# Side-chain chemistry of a minibinder against a Geobacillus 2Fe-2S ferredoxin-type protein

The site on this Geobacillus 2Fe-2S ferredoxin-type domain-containing protein posed a problem of charge and fit. Its loops presented basic K72, K75 and R80 around the smaller C73, T77 and C78, while a helical stretch placed acidic E101 among R97, R98 and K102. A binder had to accommodate both the charged tips and the hydrocarbon stems of these side chains.

Target sequence: MGKTFTVGSLKPAVRPSERSISAAPPKPDGPSAVRPSVIQIEQKGKTFTVQPAPGVSLLDAALGQGVLLDHKCKKGTCGRCMVTVLAGAHLLAPKTRREREKTDQPAKRLACQAQIQ

Starting binder sequence: NDLIKKLDGATKEELIDLTDEFKDYLEDNKDDKKAVDAAYDKFHDVVDTLLDADPDDKELWKLADRANEIYDAVQ

Folding the sequences together gives this model.
């Protein structure tokens, strides 16, 4: 019953954890902790960077930024807007049903269906 | 063009019946990129509408793939 209680009772001056004055040096492994704030995609061997714009599709954001992705129907039925997501997948909503009909590959998305969140 | 009017608002059974006419139209008009694109886009508009009502209909997905095959063949 007194799991943490036993230790705390015998050392009355414990807390607060505001004793963060003991400076731990910054760790050098920060590169793997960097999450991109942009979306990187590949289509037909070309790589593009798209700034996220919440509430619009990946295709609409790309076209509005001058990134000229190949596309046709914009409905998720033709598959021409298929891209591979290289970075920033966490900025995209989960695959739609239409996307799952067109591809089983986790990194491939239909740009017209992939909503930026 | 009478095909685009026939496609507008088509049911699934009407779309199935129009697929051969769509193929003939694209083949007959292959040098008119705007006519080919308009018919292709309209076909996919109809598939989109029908899939909204019945998202799991595999036959509709096969029709979409068939339209893509026909379009690619005339490029």
């Amino acid at each position: 019953m007194g799991k943490t209680f036993t230790v705390g009772s015998l050392k009355p001056a414990v807390r607060p954890s505001e004793r963060s004055i003991s400076a731990a040096p910054p760790k050098p492994d920060g590169p793997s902790a960097v999450r991109p704030s942009v979306i990187q995609i590949e289509q037909k061997g070309k790589t593009f960077t798209v700034q996220p714009a919440p509430g619009v599709s990946l295709l609409d954001a790309a076209l509005g930024q001058g990134v000229l992705l190949d596309h046709k129907c914009k409905k998720g039925t033709c598959g021409r807007c298929m891209v591979t997501v290289l970075a920033g997948a966490h900025l995209l909503a989960p695959k739609t049903r239409r996307e799952r009909e067109k591809t089983d590959q986790p990194a491939k998305r239909l740009a017209c269906q992939a909503q930026i969140q | 063009n009478d095909l685009i009017k026939k496609l507008d608002g088509a049911t699934k059974e009407e779309l199935i019946d129009l697929t051969d006419e769509f193929k003939d139209y694209l083949e007959d008009n292959k040098d008119d990129k705007k006519a080919v694109d308009a018919a292709y886009d309209k076909f996919h508009d109809v598939v989109d509408t029908l899939l909204d009502a019945d998202p799991d209909d595999k036959e509709l997905w096969k029709l979409a793939d068939r339209a893509n095959e026909i379009y690619d063949a005339v490029q």

The 75-residue binder faced the site with helices 3 and 4 and the loop between them. All structures and binding outcomes were computed, and none was measured. Each trial applied two binder edits to the baseline, the best design up to that point.

## Trial 1: P55E and D65I

With P55E and D65I, predicted affinity fell sharply. Binder loop residue P55 had only grazed target R97, whereas D65 on helix 4 had formed a salt bridge with target K102. No reliable complex emerged. Isoleucine could not keep that ion pair, and glutamate may have loosened the loop, but the two effects were inseparable. The starting design remained the baseline.

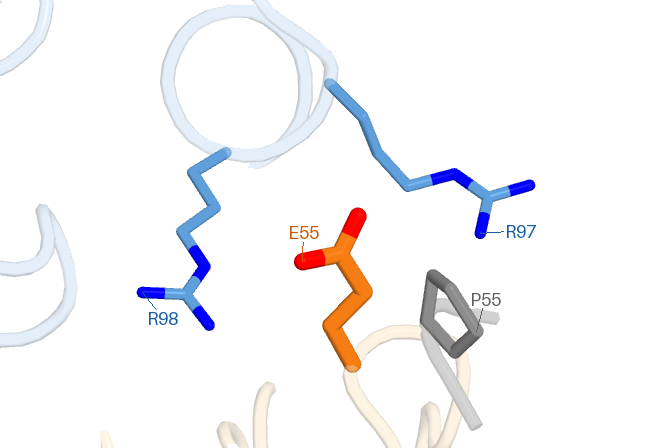
P55E is shown near target R97 and R98, with the old side chain gray, the new one orange and target residues blue. The close-ups each come from a single predicted structure, whose polar contacts are dashed; a bond that most other predictions lack is treated as absent in the text.

## Trial 2: Y40F and D48P

Y40F and D48P, both on helix 3, gave a better predicted binder. Binder position 40 lost its hydrogen bond to target R80, kept its packing on K72 and added C78. Position 48 gave up a salt bridge with target R98 but retained the backbone hydrogen bond, and now lay against T77 as well as K75.

Elsewhere, binder N68 packed on target C78 and hydrogen-bonded to the T77 backbone, while binder L51 lost its packing on R98. A closer fit to the target loop may have outweighed the lost polar contacts. Both edits entered the baseline.

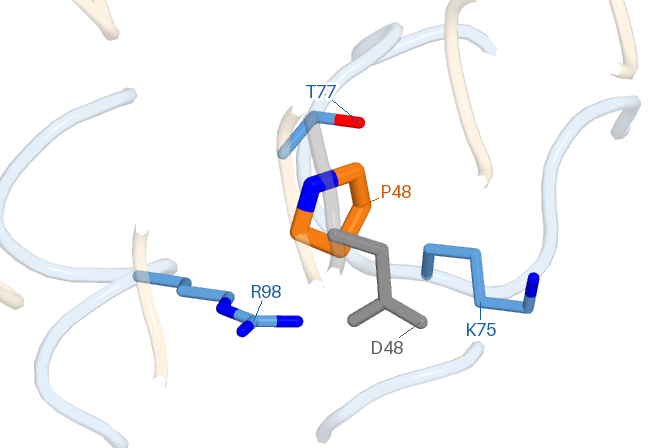
D48P is shown with target K75, T77 and R98.

## Trial 3: D45S and L51N

Predicted affinity was much lower after D45S and L51N. On binder helix 3, D45 had paired with target K75, and L51 had lightly brushed T77 and R98. The variant could not be placed with confidence. Serine removed a complementary charge, a plausible cost, although the polar asparagine may also have contributed. Neither edit was kept.

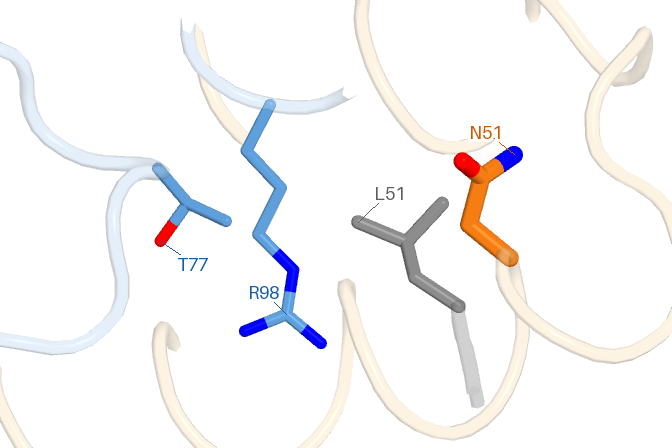
L51N is shown with target T77 and R98.

## Trial 4: D37Q and K58F

The pair D37Q and K58F was expected to hurt binding severely. Binder D37 on helix 3 had formed a salt bridge with target K72, and K58 on helix 4 another with target E101. Neutral replacements could sustain neither, which may explain why the binding mode became uncertain. The baseline was unchanged.

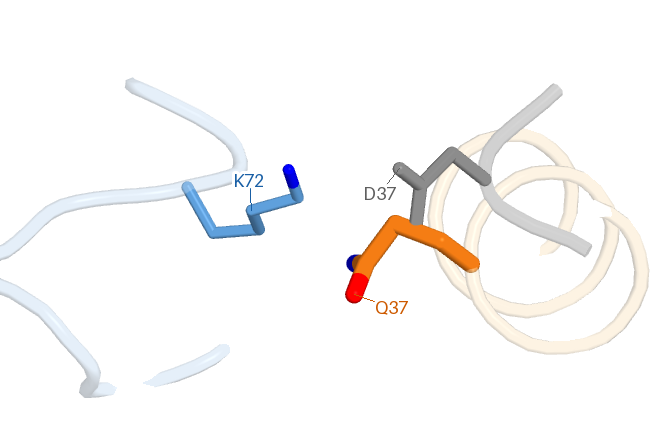
D37Q is shown beside target K72.

## Trial 5: H44R and P55E

H44R with P55E produced a far poorer predicted binder. Binder H44 on helix 3 had nestled against target C73, T77 and C78, hydrogen-bonding to T77, and binder P55 had by now rested on target R97. No dependable pose was found. A long, positive arginine probably suited this lysine-flanked loop poorly, but P55E had also appeared in trial 1 and could have shared the responsibility. Both were discarded.

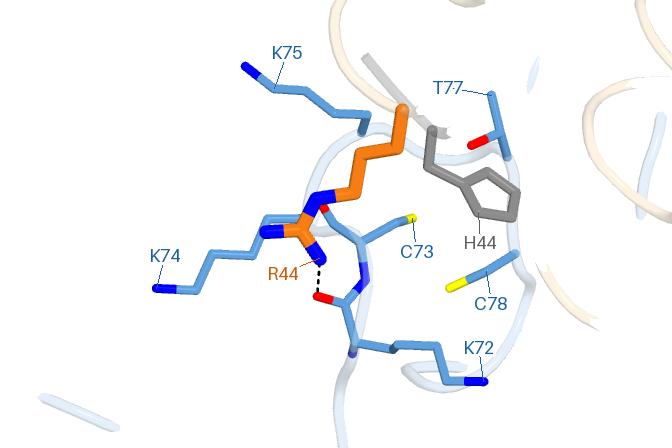
H44R is shown with target K72, C73, K74, K75, T77 and C78.

## Trial 6: E13D and W61F

Predicted affinity rose with E13D and W61F. Binder position 13, on helix 2, made no persistent target contact in either form. On helix 4, W61 had packed on target T77, R98, E101 and K102, whereas F61 covered R97, R98 and E101. Binder L51 also regained its packing on R98. The smaller ring may have fitted better among the stems of these charged residues, though its effect was not isolated. Both edits were carried forward.

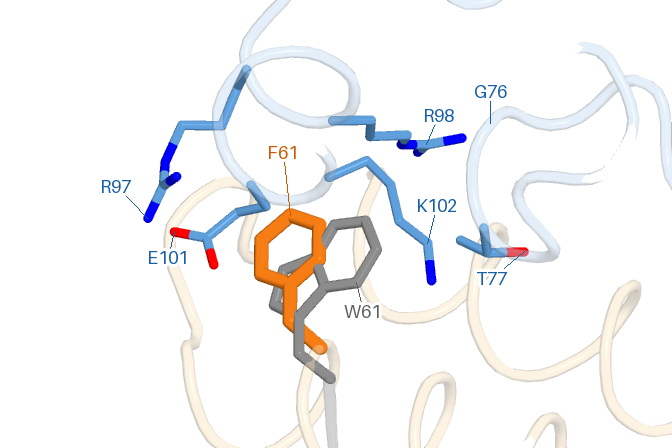
W61F is shown with target G76, T77, R97, R98, E101 and K102.

## Trial 7: H44M and P48D

After H44M and P48D, predicted affinity dropped steeply, and the modelled complex was unreliable. Methionine lacked the ring nitrogens available for binder H44's hydrogen bond to target T77. Aspartate replaced the proline that had packed on target K75 and T77. Since the starting design had accommodated D48, suspicion fell more on the loss of histidine. The baseline stood.

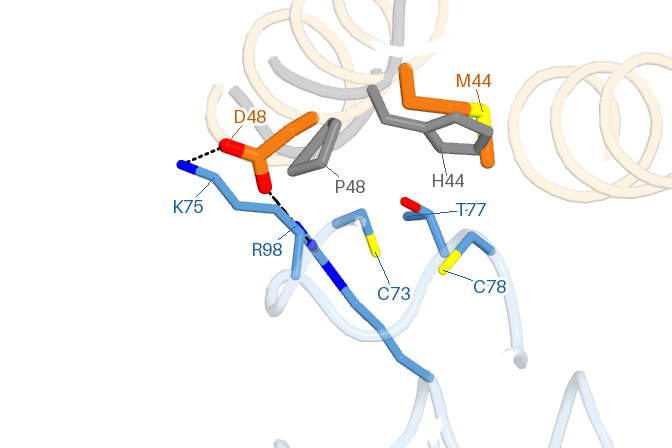
H44M and P48D are shown with target C73, K75, T77, C78 and R98.

## Trial 8: F40L and D72E

F40L and D72E made the design a much poorer predicted binder. Binder F40 had lain against target K72 and C78, and binder D72 on helix 4 had paired with target R80. The edits preserved hydrophobicity and charge, respectively, yet no convincing pose remained. The flat ring or the shorter acid's reach may therefore have mattered. Neither edit was retained.

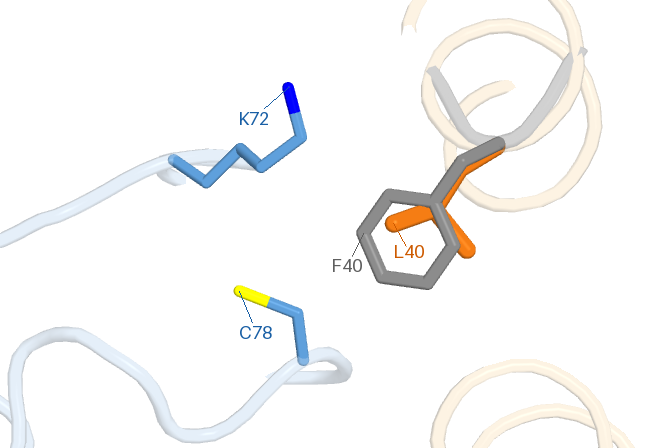
F40L is shown near target K72 and C78, with the variant laid onto the earlier design's pose.

## Trial 9: F22Y and P48G

With F22Y and P48G, predicted affinity was higher. Binder position 22 on helix 2 had no lasting target contact before or after. G48 shed the proline's packing on target K75 and T77 but kept the backbone hydrogen bond to R98. Binder D45 now packed on target K75, while binder D65 came close to the like-charged target E101.

The contacts did not clearly explain the gain. Removing a proline from within helix 3 may have eased strain, or Y22 may have acted through the binder's fold. This variant became the baseline.

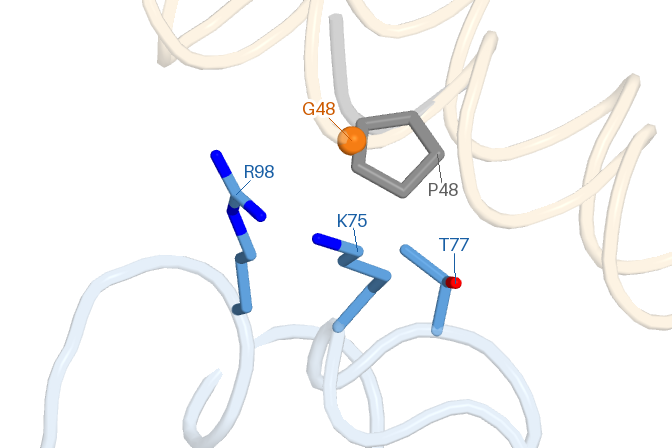
P48G is shown with target K75, T77 and R98.

## Trial 10: A35E and F61D

A35E and F61D lowered predicted affinity greatly. Binder position 35 on helix 3 stayed out of steady contact. D61 formed a salt bridge with target R97, but lost the ring's packing on R97 and R98 and sat against acidic E101. Binder P55 and N68 gained hydrogen bonds involving the backbone, to target R97 and C78 respectively, while binder D45 and Y71 lost packing on target K75 and K72. The new polar contacts apparently could not offset lost packing and charge repulsion. The edits were dropped.

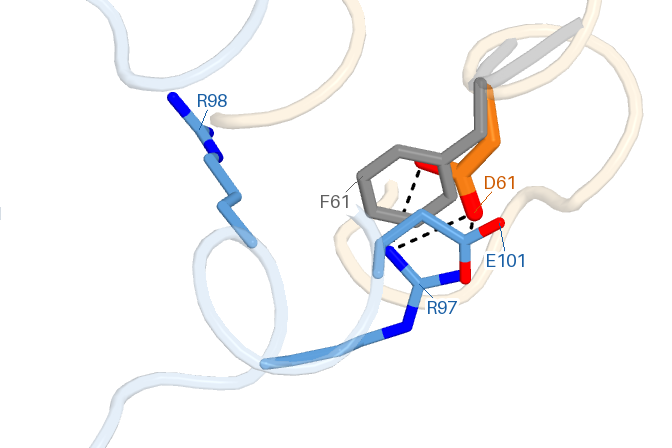
F61D is shown with target R97, R98 and E101.

## Trial 11: D37E and F40Y

The combination of D37E and F40Y was expected to hurt considerably. Binder E37 kept the salt bridge to target K72 but no longer packed on it. Y40 contacted target K72 and C78 as phenylalanine had, without recovering its original hydrogen bond to R80. Binder D45 and Y71 also lost packing on target K75 and K72. Slightly larger side chains may have disturbed the fit, although the contact changes seemed modest for so large a fall. The baseline was retained.

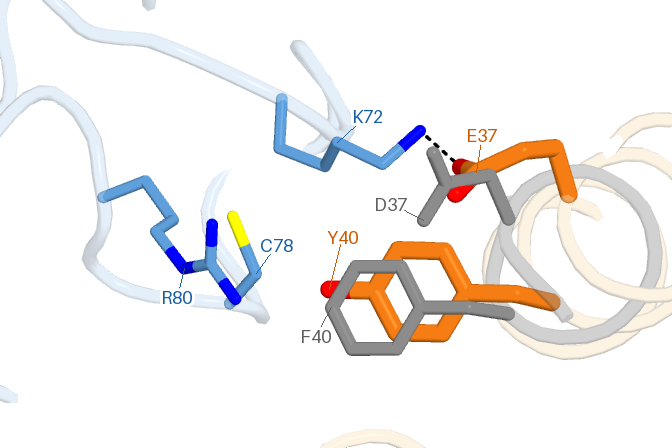
F40Y and D37E are shown with target K72, C78 and R80.

## Trial 12: L50M and F61D

Predicted affinity was far lower with L50M and F61D, and the variant had no trustworthy placement. Binder L50 on helix 3 had made no steady target contact, whereas F61 had covered target R97, R98 and E101. Together with trial 10, this suggested that an acid was a poor substitute for the ring, though F61D was never tested alone. Both edits were set aside.

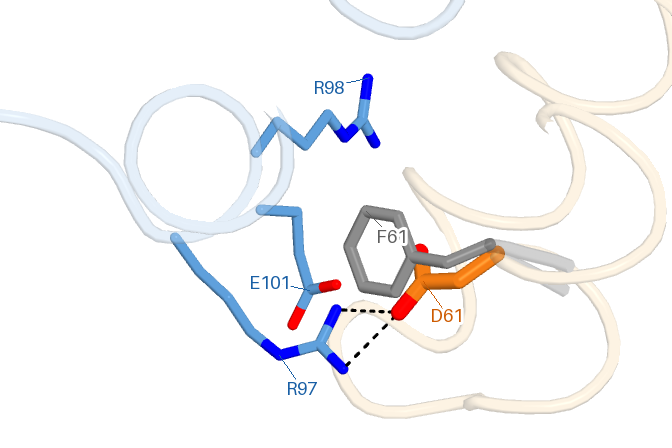
F61D is shown beside target R97, R98 and E101.

## Trial 13: F40M and D52M

F40M and D52M yielded a substantially poorer predicted binder. A flexible chain replaced the binder ring that had packed on target K72 and C78, and the helix 3 salt bridge from D52 to target R98 was no longer possible. Either change could have accounted for the unresolved binding mode. The baseline did not change.

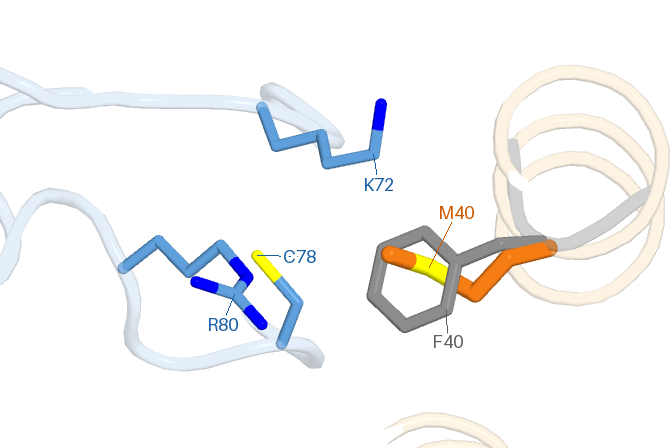
F40M is shown near target K72, C78 and R80, with the variant laid onto the earlier design's pose.

## Trial 14: D41F and D65A

With D41F and D65A, predicted affinity fell heavily. Binder D41 on helix 3 had paired with target K72, and binder D65 with target K102. No well-defined complex was obtained. Any relief from removing D65's charge near target E101 was apparently too small to compensate for two lost salt bridges. Neither edit was adopted.

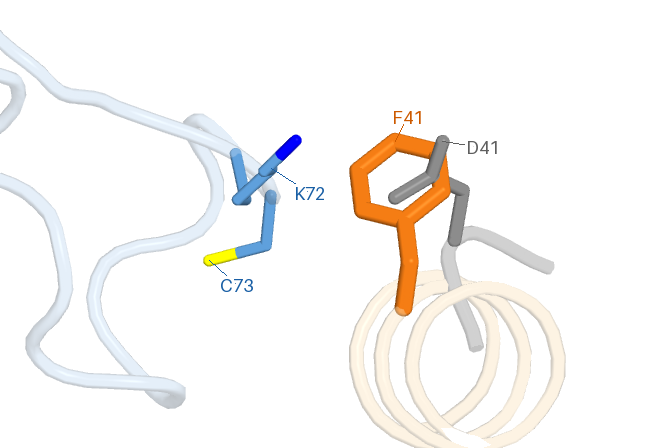
D41F is shown with target K72 and C73.

## Trial 15: D41A and F61Y

D41A and F61Y left predicted affinity much lower. Binder A41 only skimmed target K72, where aspartate had formed a salt bridge. Y61 packed on target R98 and E101 but no longer on R97. Binder N68 also lost its hydrogen bond to the target T77 backbone, and binder Y71 its packing on K72. The missing charge and the added hydroxyl were both plausible causes. The baseline was kept.

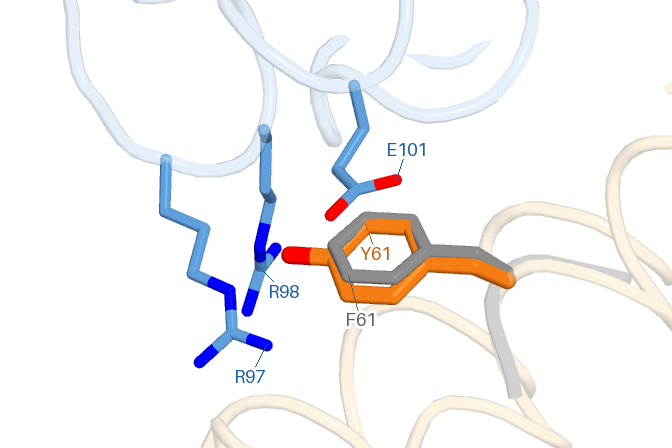
F61Y is shown with target R97, R98 and E101.

## Trial 16: D37W and H44Q

D37W together with H44Q was expected to hurt binding badly, and the pose became uncertain. Tryptophan put bulk where binder D37 had paired with target K72. Glutamine could in principle still hydrogen-bond to target T77, but lacked the ring that binder H44 had set against C73, T77 and C78. Their shares of the loss were unknown, and both were rejected.

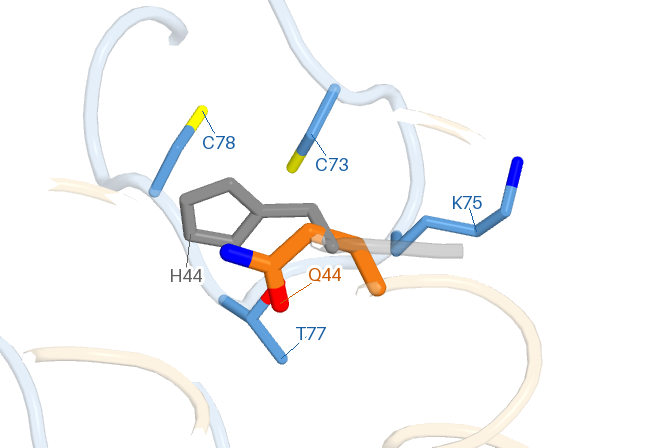
H44Q is shown with target C73, K75, T77 and C78.

## Trial 17: V47T and L51Y

Predicted affinity declined steeply after V47T and L51Y. On binder helix 3, V47 had made marginal contact with target T77, and L51 had packed on target R98. The variant could not be positioned reliably. Both edits added hydroxyl groups to nonpolar positions, and tyrosine may also have crowded R98. The baseline stayed in place.

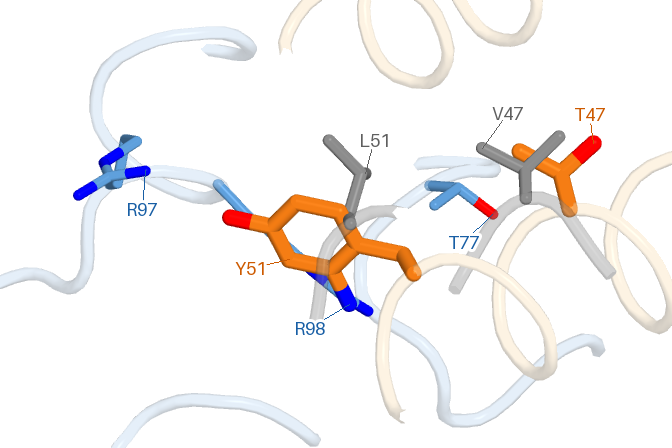
L51Y and V47T are shown with target T77, R97 and R98.

## Trial 18: K58F and Y71L

K58F and Y71L gave a far poorer predicted binder. In this baseline, binder K58 lay near the like-charged target R97. Phenylalanine removed that pairing but made no steady contact of its own. On helix 4, binder Y71 had packed on target K72 and R80, which leucine scarcely reached. Lost aromatic packing was a plausible cause, although K58F had also accompanied the fall in trial 4. Neither edit was kept.

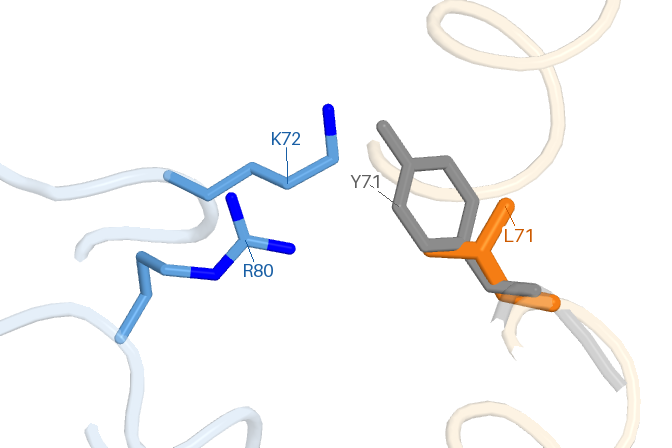
Y71L is shown with target K72 and R80.

## The resulting design and what the target favored

The best design came from trial 9 and differed from the start by E13D, F22Y, Y40F, D48G and W61F. It was a far better predicted binder than the starting design, with a confidently modelled interface.

Final binder sequence: NDLIKKLDGATKDELIDLTDEYKDYLEDNKDDKKAVDAAFDKFHDVVGTLLDADPDDKELFKLADRANEIYDAVQ

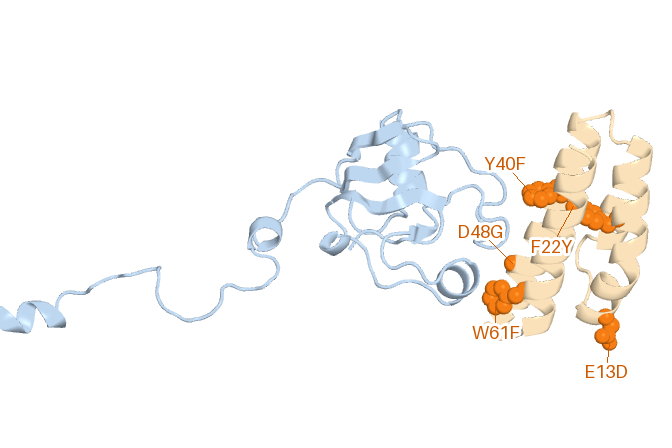
The final complex is shown with the target pale blue, the binder pale orange and side chains that differ from the start as orange spheres.

Because edits came in pairs, preferences at single positions remained inferences. The predictions favored acidic binder residues opposite the target's basic groups: D37 and D41 at K72, D45 at K75, D52 at R98, D56 at R97, D65 at K102 and D72 at R80. D56 was never varied.

Among these charges, the predictions favored closely fitted rings. Binder H44 combined packing on target C73, T77 and C78 with a hydrogen bond to T77. Binder F40 covered target K72 and C78, F61 covered R97, R98 and E101, and Y71 covered K72 and R80. Binder L51 added nonpolar packing on target R98, and N68 bonded to the target T77 backbone. Binder position 48 kept its backbone hydrogen bond to target R98 without needing a side chain.

The predictions disfavored variants that neutralized the retained acids, lengthened D37 or D72, replaced H44, or removed the rings at 40, 61 or 71. They also disfavored those with an acid at 61, beside target E101, or tyrosine in place of F40 or F61.